Interviewer: A glutamate sits in a loop at the middle of this site. What protein is it part of?

Designer: The biotin-containing subunit of methylcrotonyl-CoA carboxylase, from the Bacteroidota/Chlorobiota group. The binder is an antibody Fv. Nothing here has been made or tested, so structures and binding effects alike are predictions.

Interviewer: The target sequence is MKLSYKGKILDVESENGLLKVDGTTTPVEIEKCSENILKIKLDGFERTVYIANDNKYAYVFIDGEQYTFQQIDESIEIDETRAETVKNEEQIKPPMPGSVVKLLVQQGQSVEEGAPIIVVEAMKMEITLYSSISGVVTEINVEPGQQVDSDKTLVVIKRNENA

The starting binder, numbered sequentially along each chain, is VH: EVQLQQSGAELVKPGASVKLSCTASGFIFGSRNVHWVKQRPEQGLEWIGRIDLRDGRTKYDPKFQGKATITADTSSNSAYLQLSSLTSEDTAVYYCSRRDLHYTMHYWGQGTLVTVSA VL: DIQMTQSPSSLSASLGGKVTITCKASQDVFTNVAWYQHKPGKGPRLLIHYAEMLAPGIPSRFSGSGSGRDYSFSISNLEPEDIATYYCLQFNGLYTFGGGTKLEIK

Modelled complex:
């Protein structure tokens, strides 16, 4: 699978206790404790890792820090020369059912790629959802405290084409 | 370690042009915005413009339209600021800056002094 | 064009004290405000993002707040390393710095 982190593309594979990143193989012990909780052991050190996914991002919380990786779907990115397949809008959805903790943006606000948009609570964890595009917030469909499921569009961001 | 290395100081004559460079090491510019910022002697910071490295699109402060041209070359991991029709008002330190994933203008170069003198 | 009016232009304060700097935008900037520290010979350093969020590695004695057009930035427990010029930045569409505030510690 391919992930993007801080503009760097990583080729990641995992089989039977071996983690391969861009051809470098590292032994790792992974125990799945629940759907969103892993225990890993790497170089003799054990850590608890919290994970969540949506269609675009993998969210990883480890050692008190959150890491967000962009998932790259190789099966869909066949021909970027056809601009008509590029979406000019993003619908922000929760990666799992939960409740809205707070909105970090307002309707009409400009946001950059990577901007924090909304905080949701799921499984007693707070998850910040980020924009994957630069644009303008055109819709906010929720309020703080609202229960939401994973198919609810919370916020809509439209790409700003004014260059 | 993330570092932005800027080209060296420039001494140029009025009416000329100059092209400044900013090169990243320890990361690839990739899909991140690169900004240019001006500071005249004894004055504050002024945003010039930025380039989005994903698609090459630029935005400029209206004051720098026609003065500044921002380009990038992803193969050399570099961004450029060209200043045209130089005057004494262009004497300044010029900074490049790159956003991080979640933060605007997070990594900064050391600055490049441009001196415009007859 | 969004203008940022930063006040005061200079400050003098004692070690261990607290200072507050304000920026007023000419229109609503929707908390798209950052605060920077700038020392001679170095590039600016990001302190606060989205009006109130600490940047990585920034001590909690730095803080920010505000909404709409009105934004504040404070430094508590002033240390000698805090001698610098401080700038607000709005980034709602375009980018505009405030005029800056020189901080001296006596």
């Amino acid at each position: 699978m391919k992930l993007s982190y801080k503009g760097k593309i990583l080729d990641v594979e995992s089989e039977n206790g071996l983690l391969k990143v861009d051809g470098t193989t590292t032994p790792v012990e992974i125990e799945k404790c629940s759907e969103n909780i892993l225990k890993i052991k790497l170089d003799g050190f054990e850590r608890t890792v919290y994970i969540a996914n949506d269609n675009k991002y993998a969210y990883v919380f480890i050692d008190g820090e959150q890491y967000t990786f962009q998932q790259i779907d190789e099966s869909i990115e066949i021909d970027e020369t056809r601009a008509e397949t590029v979406k000019n809008e993003e619908q922000i959805k929760p990666p799992m059912p939960g409740s809205v903790v707070k909105l970090l943006v307002q309707q009409g606000q400009s946001v950059e790629e990577g901007a924090p948009i909304i905080v949701v609570e799921a499984m007693k964890m707070e998850i910040t959802l980020y924009s994957s595009i630069s644009g303008v917030v055109t819709e906010i469909n929720v309020e703080p405290g609202q229960q939401v499921d994973s198919d609810k569009t919370l916020v809509v961001i439209k790409r700003n084409e004014n260059a | 370690e993330v570092q932005l290395q800027q080209s060296g100081a420039e001494l140029v004559k009025p009416g000329a042009s100059v092209k400044l460079s900013c090169t990243a090491s320890g990361f690839i510019f990739g899909s991140r915005n690169v900004h240019w910022v001006k500071q005249r002697p004894e004055q504050g910071l002024e945003w010039i413009g930025r380039i989005d490295l994903r698609d090459g699109r630029t935005k400029y402060d209206p004051k720098f339209q026609g003065k500044a041209t921002i380009t990038a070359d992803t193969s050399s991991n570099s961004a450029y600021l060209q200043l045209s029709s130089l005057t004494s008002e262009d004497t300044a330190v010029y900074y490049c800056s790159r956003r991080d994933l979640h933060y605007t203008m997070h990594y900064w170069g050391q600055g490049t002094l441009v001196t415009v003198s007859a | 064009d969004i203008q940022m009016t930063q006040s005061p232009s200079s400050l003098s304060a004692s070690l261990g004290g607290k200072v507050t700097i304000t920026c007023k935008a000419s229109q609503d900037v929707f908390t798209n405000v950052a605060w920077y520290q700038h020392k001679p010979g170095k590039g600016p350093r990001l302190l606060i993002h989205y009006a109130e969020m600490l940047a990585p590695g920034i001590p909690s004695r730095f803080s920010g707040s505000g909404s709409g057009r009105d934004y504040s930035f404070s430094i508590s427990n002033l240390e000698p390393e805090d001698i610098a010029t401080y700038y607000c930045l709005q980034f709602n569409g375009l980018y505009t710095f405030g005029g800056g505030t020189k901080l001296e510690i006596k």

That glutamate is target E112, held by heavy-chain R99 and T104 and light-chain Y95. Heavy-chain R54 forms a salt bridge with target E113, and light-chain N92 hydrogen-bonds to the target S110 backbone. How do R54->H and N92->S change binding?

Designer: They erode predicted binding. The mutant has no reliable placement, so I can only infer that the shorter side chains miss their partners.

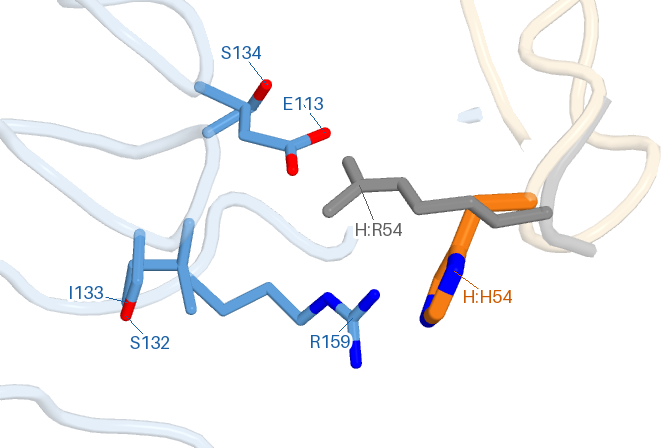
Heavy-chain R54->H on the earlier pose near target E113 and R159, with the old side chain gray, the new orange and target residues blue. Throughout, dashed lines are the polar contacts of just the one model drawn; the text goes by what most predictions agree on, which may be fewer bonds.

Interviewer: Light-chain F30 lies against target Q106 and Q109, while light-chain F91 grazes E112. What do F30->V and F91->W do to affinity?

Designer: The prediction is that they lower it. The pose is uncertain; valine may cover too little surface, or tryptophan may crowd its neighbours.

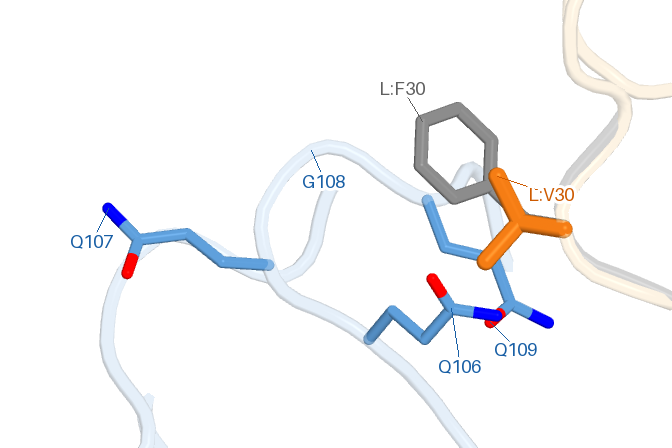
Light-chain F30->V on the earlier pose, beside target Q106 and Q109.

Interviewer: Heavy-chain R57 pairs with target E161, touches A163 and lies near the like-charged R159. Heavy-chain H102 bonds to target G114's backbone and meets Y130. Light-chain G93 brushes target S110. Classify R57->K, H102->Y and G93->Q together.

Designer: Decreased predicted binding. Without a trustworthy pose, I cannot single out a cause.

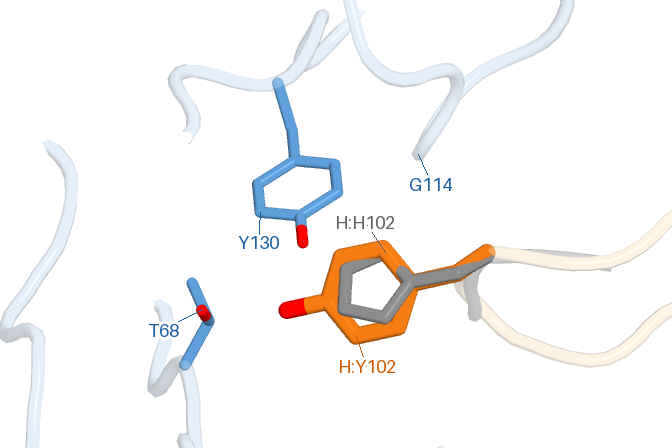
Heavy-chain H102->Y on the earlier pose, near target G114 and Y130.

Interviewer: What about light-chain N92->D alone, at that bond to the target S110 backbone?

Designer: It erodes modelled binding, and the placement is doubtful. Aspartate keeps the size but cannot donate a hydrogen bond, and its charge may suit this acidic neighbourhood poorly.

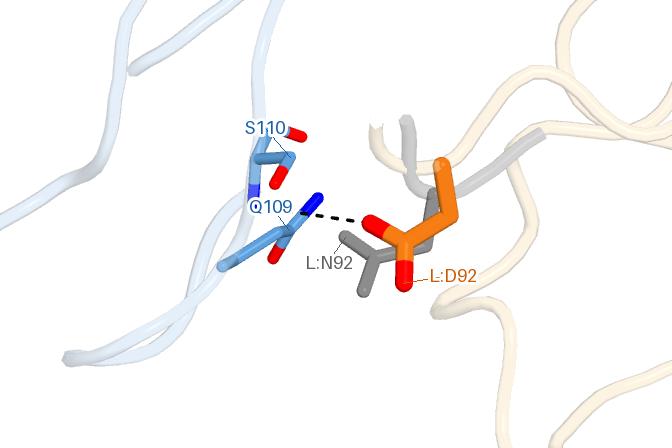
Light-chain N92->D beside target Q109 and S110.

Interviewer: Heavy-chain D55 pairs with target R159, and heavy-chain R57 with E161. How do D55->N and R57->Y change affinity?

Designer: They are predicted to leave it about unchanged, so the start remains the running best. Both salt bridges go, but the tyrosine rests on target E161, and a shift brings heavy-chain L101 and H102 against target Y57. Gains and losses may cancel.

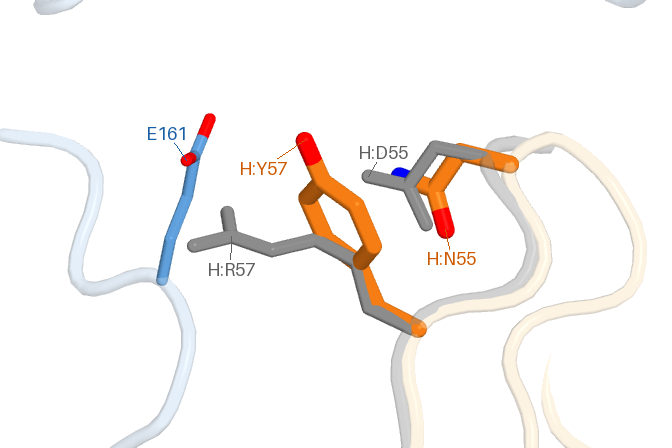
Heavy-chain R57->Y and D55->N near target E161, with the old binder laid onto the new pose.

Interviewer: Heavy-chain G30 has no steady contact, and light-chain N92 has its one backbone bond. Classify G30->A with N92->Q.

Designer: Greatly increased predicted binding, and this becomes the running best. Q92 bonds to the target G108 backbone, packs against Q109 and S110, and makes several bonds to S110. In the shifted pose, heavy-chain I28 meets target I9 and I72, and heavy-chain R50 bonds to the A163 backbone, while heavy-chain D55 loses R159. The longer amide plausibly reaches more partners, though A30, still without contact, could help by stiffening its loop.

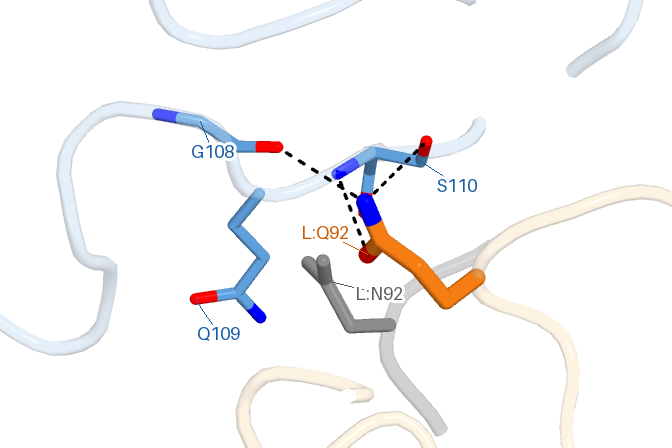
Light-chain N92->Q with target G108, Q109 and S110.

Interviewer: Heavy-chain R50 now holds target A163. Light-chain Y50 covers target P116, and light-chain F91 skims S110. What follows from R50->K, Y50->W and F91->V?

Designer: They erode predicted binding. W50 covers target A115 as well, but K50 hardly reaches A163. The binder shifts, gaining a backbone bond to target E161 but losing packing on I9, I72 and Y57. Those losses may outweigh the gains.

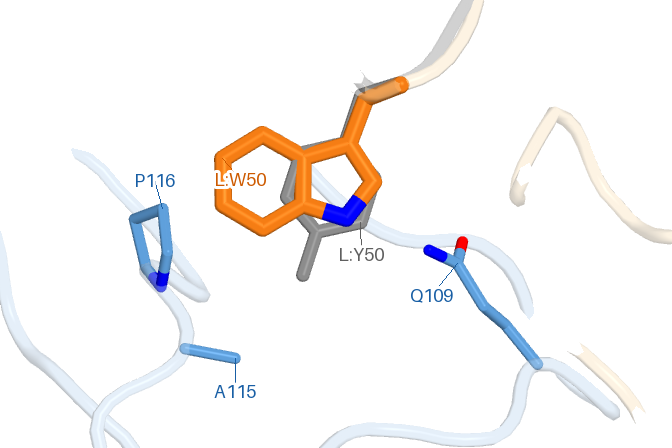
Light-chain Y50->W near target A115 and P116, with the old binder laid onto the new pose.

Interviewer: On the heavy chain, D52 has no lasting contact, R99 pairs with target E112 and bonds to the E113 backbone, and T104 now only grazes E112. How do D52->R, R99->K and T104->S change affinity?

Designer: They are expected to raise it, and all are carried forward. R52 forms a salt bridge with target E161 and bonds to the A163 backbone. K99 keeps the backbone bond but not the salt bridge, while S104 hydrogen-bonds to E112. Reversing a charge near an acidic tail makes chemical sense, but the three share the credit.

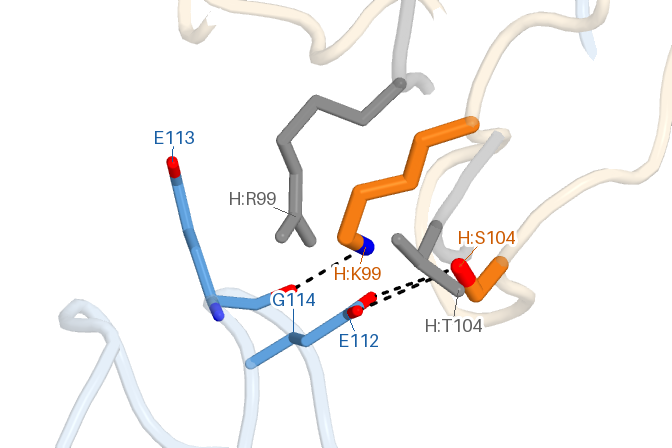
Heavy-chain R99->K and T104->S beside target E112, E113 and G114.

Interviewer: Heavy-chain R50 bonds to target A163, and heavy-chain H102 contacts G114 and Y130. Classify R50->K with H102->Y.

Designer: Decreased, by prediction. Y102 packs against target Y57, G114 and Y130 in a shifted pose, but both backbone hydrogen bonds disappear. Extra packing apparently does not replace them.

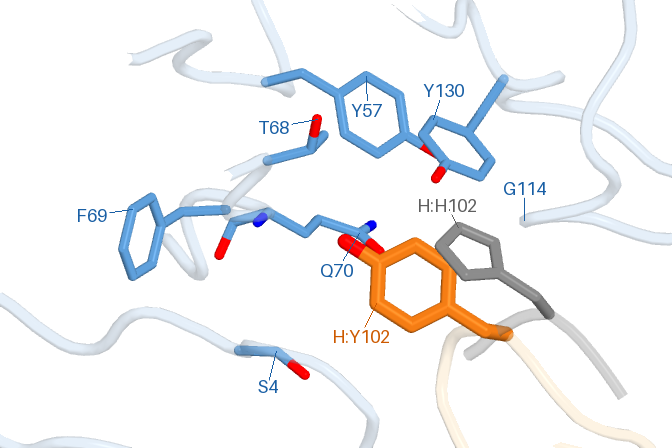
Heavy-chain H102->Y among target Y57, G114 and Y130.

Interviewer: Heavy-chain S31 brushes target E113, heavy-chain R57 pairs with E161, and light-chain Q92 grips G108 through S110. How do S31->W, R57->N and Q92->Y affect binding?

Designer: They erode it severely in the prediction, leaving no dependable pose. I suspect the loss of glutamine's bonding network, but the other substitutions could contribute.

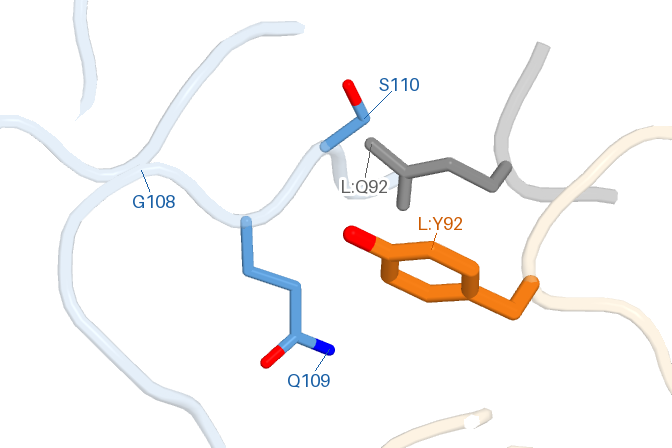
Light-chain Q92->Y beside target G108, Q109 and S110.

Interviewer: What does heavy-chain R57->Y alone do to affinity, given the arginine's salt bridge with target E161?

Designer: It is predicted to raise it, giving a new running best. The tyrosine packs on target N162 and bonds to its backbone, and heavy-chain R52 gains a bond to N162, although heavy-chain L101 loses packing as the pose shifts. This substitution was neutral alongside D55->N, so context seems to matter; perhaps R52 now supplies enough positive charge.

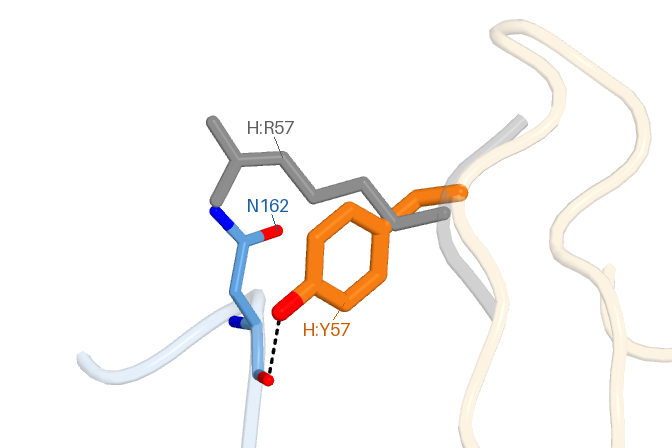
Heavy-chain R57->Y at target N162, with the old binder laid onto the new pose.

Interviewer: Heavy-chain R52 now bonds to target N162 and the E161 backbone. Heavy-chain K59 touches target A163, and heavy-chain H102 still meets G114 and Y130. Classify R52->S, K59->L and H102->G.

Designer: Decreased computed binding. L59 touches target N162, G102 bonds to G114 through its backbone, and the shift adds bonds to E112. But S52 holds nothing, Y130 loses the histidine ring, and heavy-chain Y57 loses its bond to N162. The smaller residues probably give up too much.

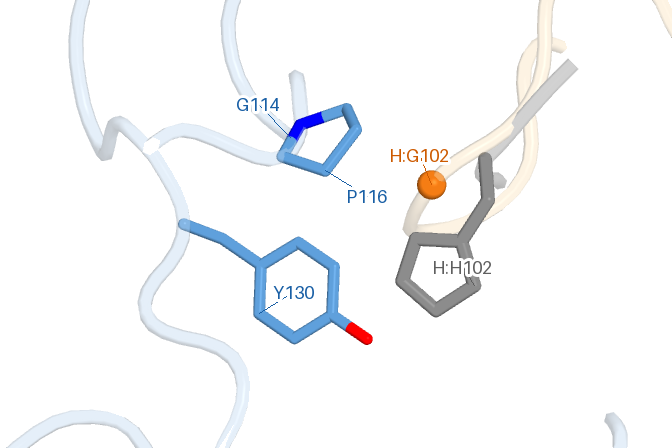
Heavy-chain H102->G near target G114, P116 and Y130.

Interviewer: And heavy-chain R52->N alone, at those same bonds to target E161 and N162?

Designer: It erodes predicted binding. N52 makes no steady contact, and heavy-chain Y57 lets go of target N162, though heavy-chain K59 moves against it. Arginine's reach seems to hold the tail where the tyrosine can meet it.

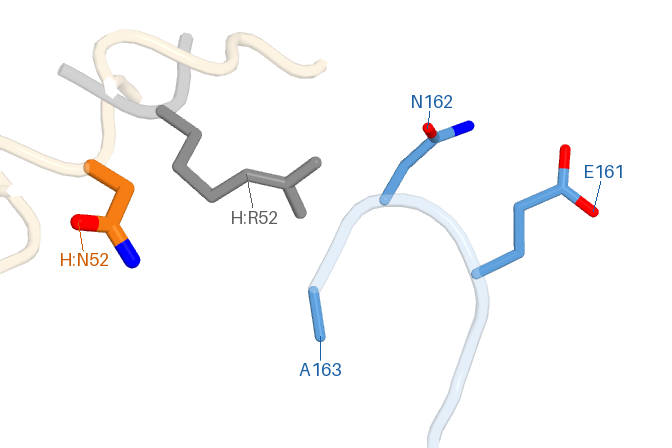
Heavy-chain R52->N near target E161, N162 and A163.

Interviewer: Heavy-chain F27 skims target G7, and heavy-chain R32, originally paired with E113, now has no stable partner. How do F27->E and R32->K change affinity?

Designer: They are expected to raise it, and both join the running best. E27 only brushes target G7 and K8, and K32 holds nothing, so the contacts do not explain the gain.

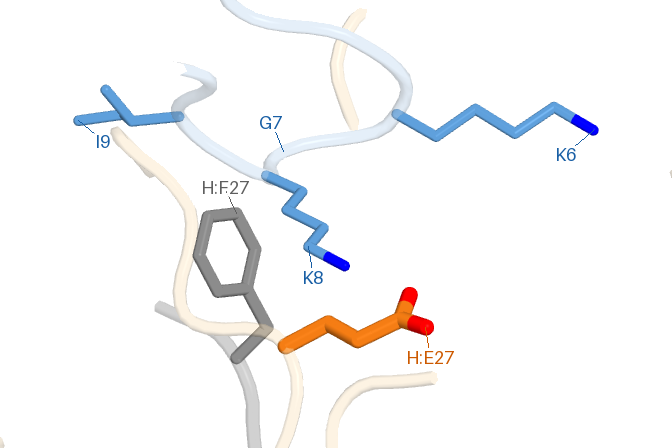
Heavy-chain F27->E near target G7 and K8.

Interviewer: Heavy-chain N33 grazes target E112, and heavy-chain K99 bonds to the E113 backbone. Classify N33->D with K99->Q.

Designer: Sharply decreased predicted binding. D33 has no steady contact. Q99 bonds to target E112 and heavy-chain R54 pairs with E113, but heavy-chain S104 loses E112, heavy-chain R50 loses A163, and light-chain M53 leaves L104. Adding a negative charge while removing a positive one beside two glutamates is the likely problem.

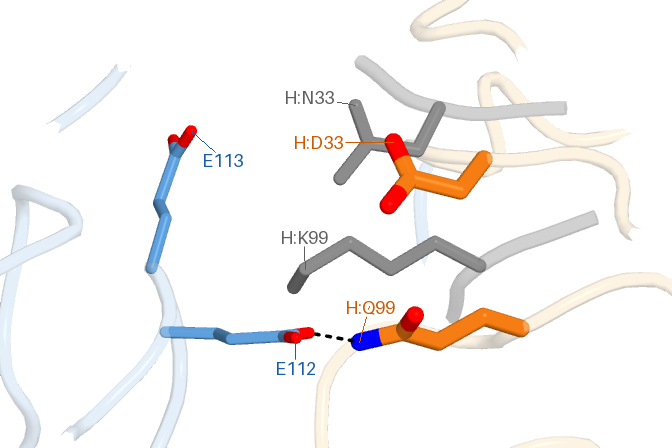
Heavy-chain K99->Q and N33->D beside target E112 and E113.

Interviewer: Which design is best overall?

Designer: The one with heavy-chain F27->E, G30->A, R32->K, D52->R, R57->Y, R99->K and T104->S, plus light-chain N92->Q. Its predicted binding is far better than the start's, and its modelled interface is confident.

Its sequence is VH: EVQLQQSGAELVKPGASVKLSCTASGEIFASKNVHWVKQRPEQGLEWIGRIRLRDGYTKYDPKFQGKATITADTSSNSAYLQLSSLTSEDTAVYYCSRKDLHYSMHYWGQGTLVTVSA VL: DIQMTQSPSSLSASLGGKVTITCKASQDVFTNVAWYQHKPGKGPRLLIHYAEMLAPGIPSRFSGSGSGRDYSFSISNLEPEDIATYYCLQFQGLYTFGGGTKLEIK

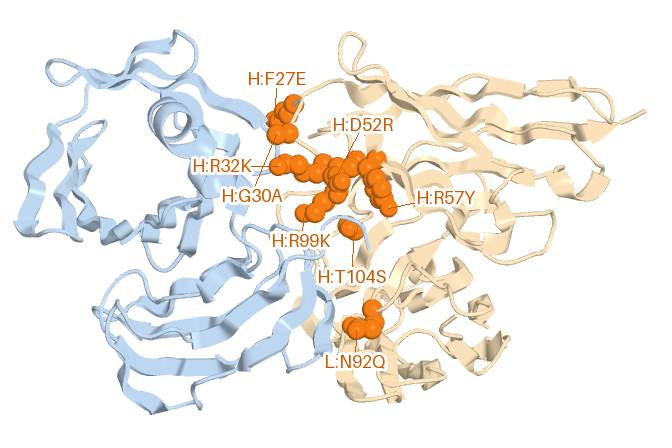
The final complex, with target pale blue, binder pale orange and changed side chains as orange spheres.

Interviewer: What does this target want from a binder?

Designer: The predictions favor hydrogen bonds, many to its backbone, flanked by packing. Target G108 through S110 takes a long neutral amide at light-chain 92, supported by light-chain F30 and N32. Target E112 takes hydroxyls from heavy-chain S104 and light-chain Y95, with a positive residue at heavy-chain 99 bonding to the E113 backbone. Heavy-chain H102 both bonds to target G114 and covers Y130, while light-chain Y50 and M53 cover P116. The target's tail, E161 through A163, suits arginines at heavy-chain 50 and 52 and tyrosine at 57.

The single substitutions argue against aspartate at light-chain 92 and a short amide at heavy-chain 52. Less certainly, the combined ones disfavor extra negative charge near target E112 and trading backbone hydrogen bonds for aromatic bulk.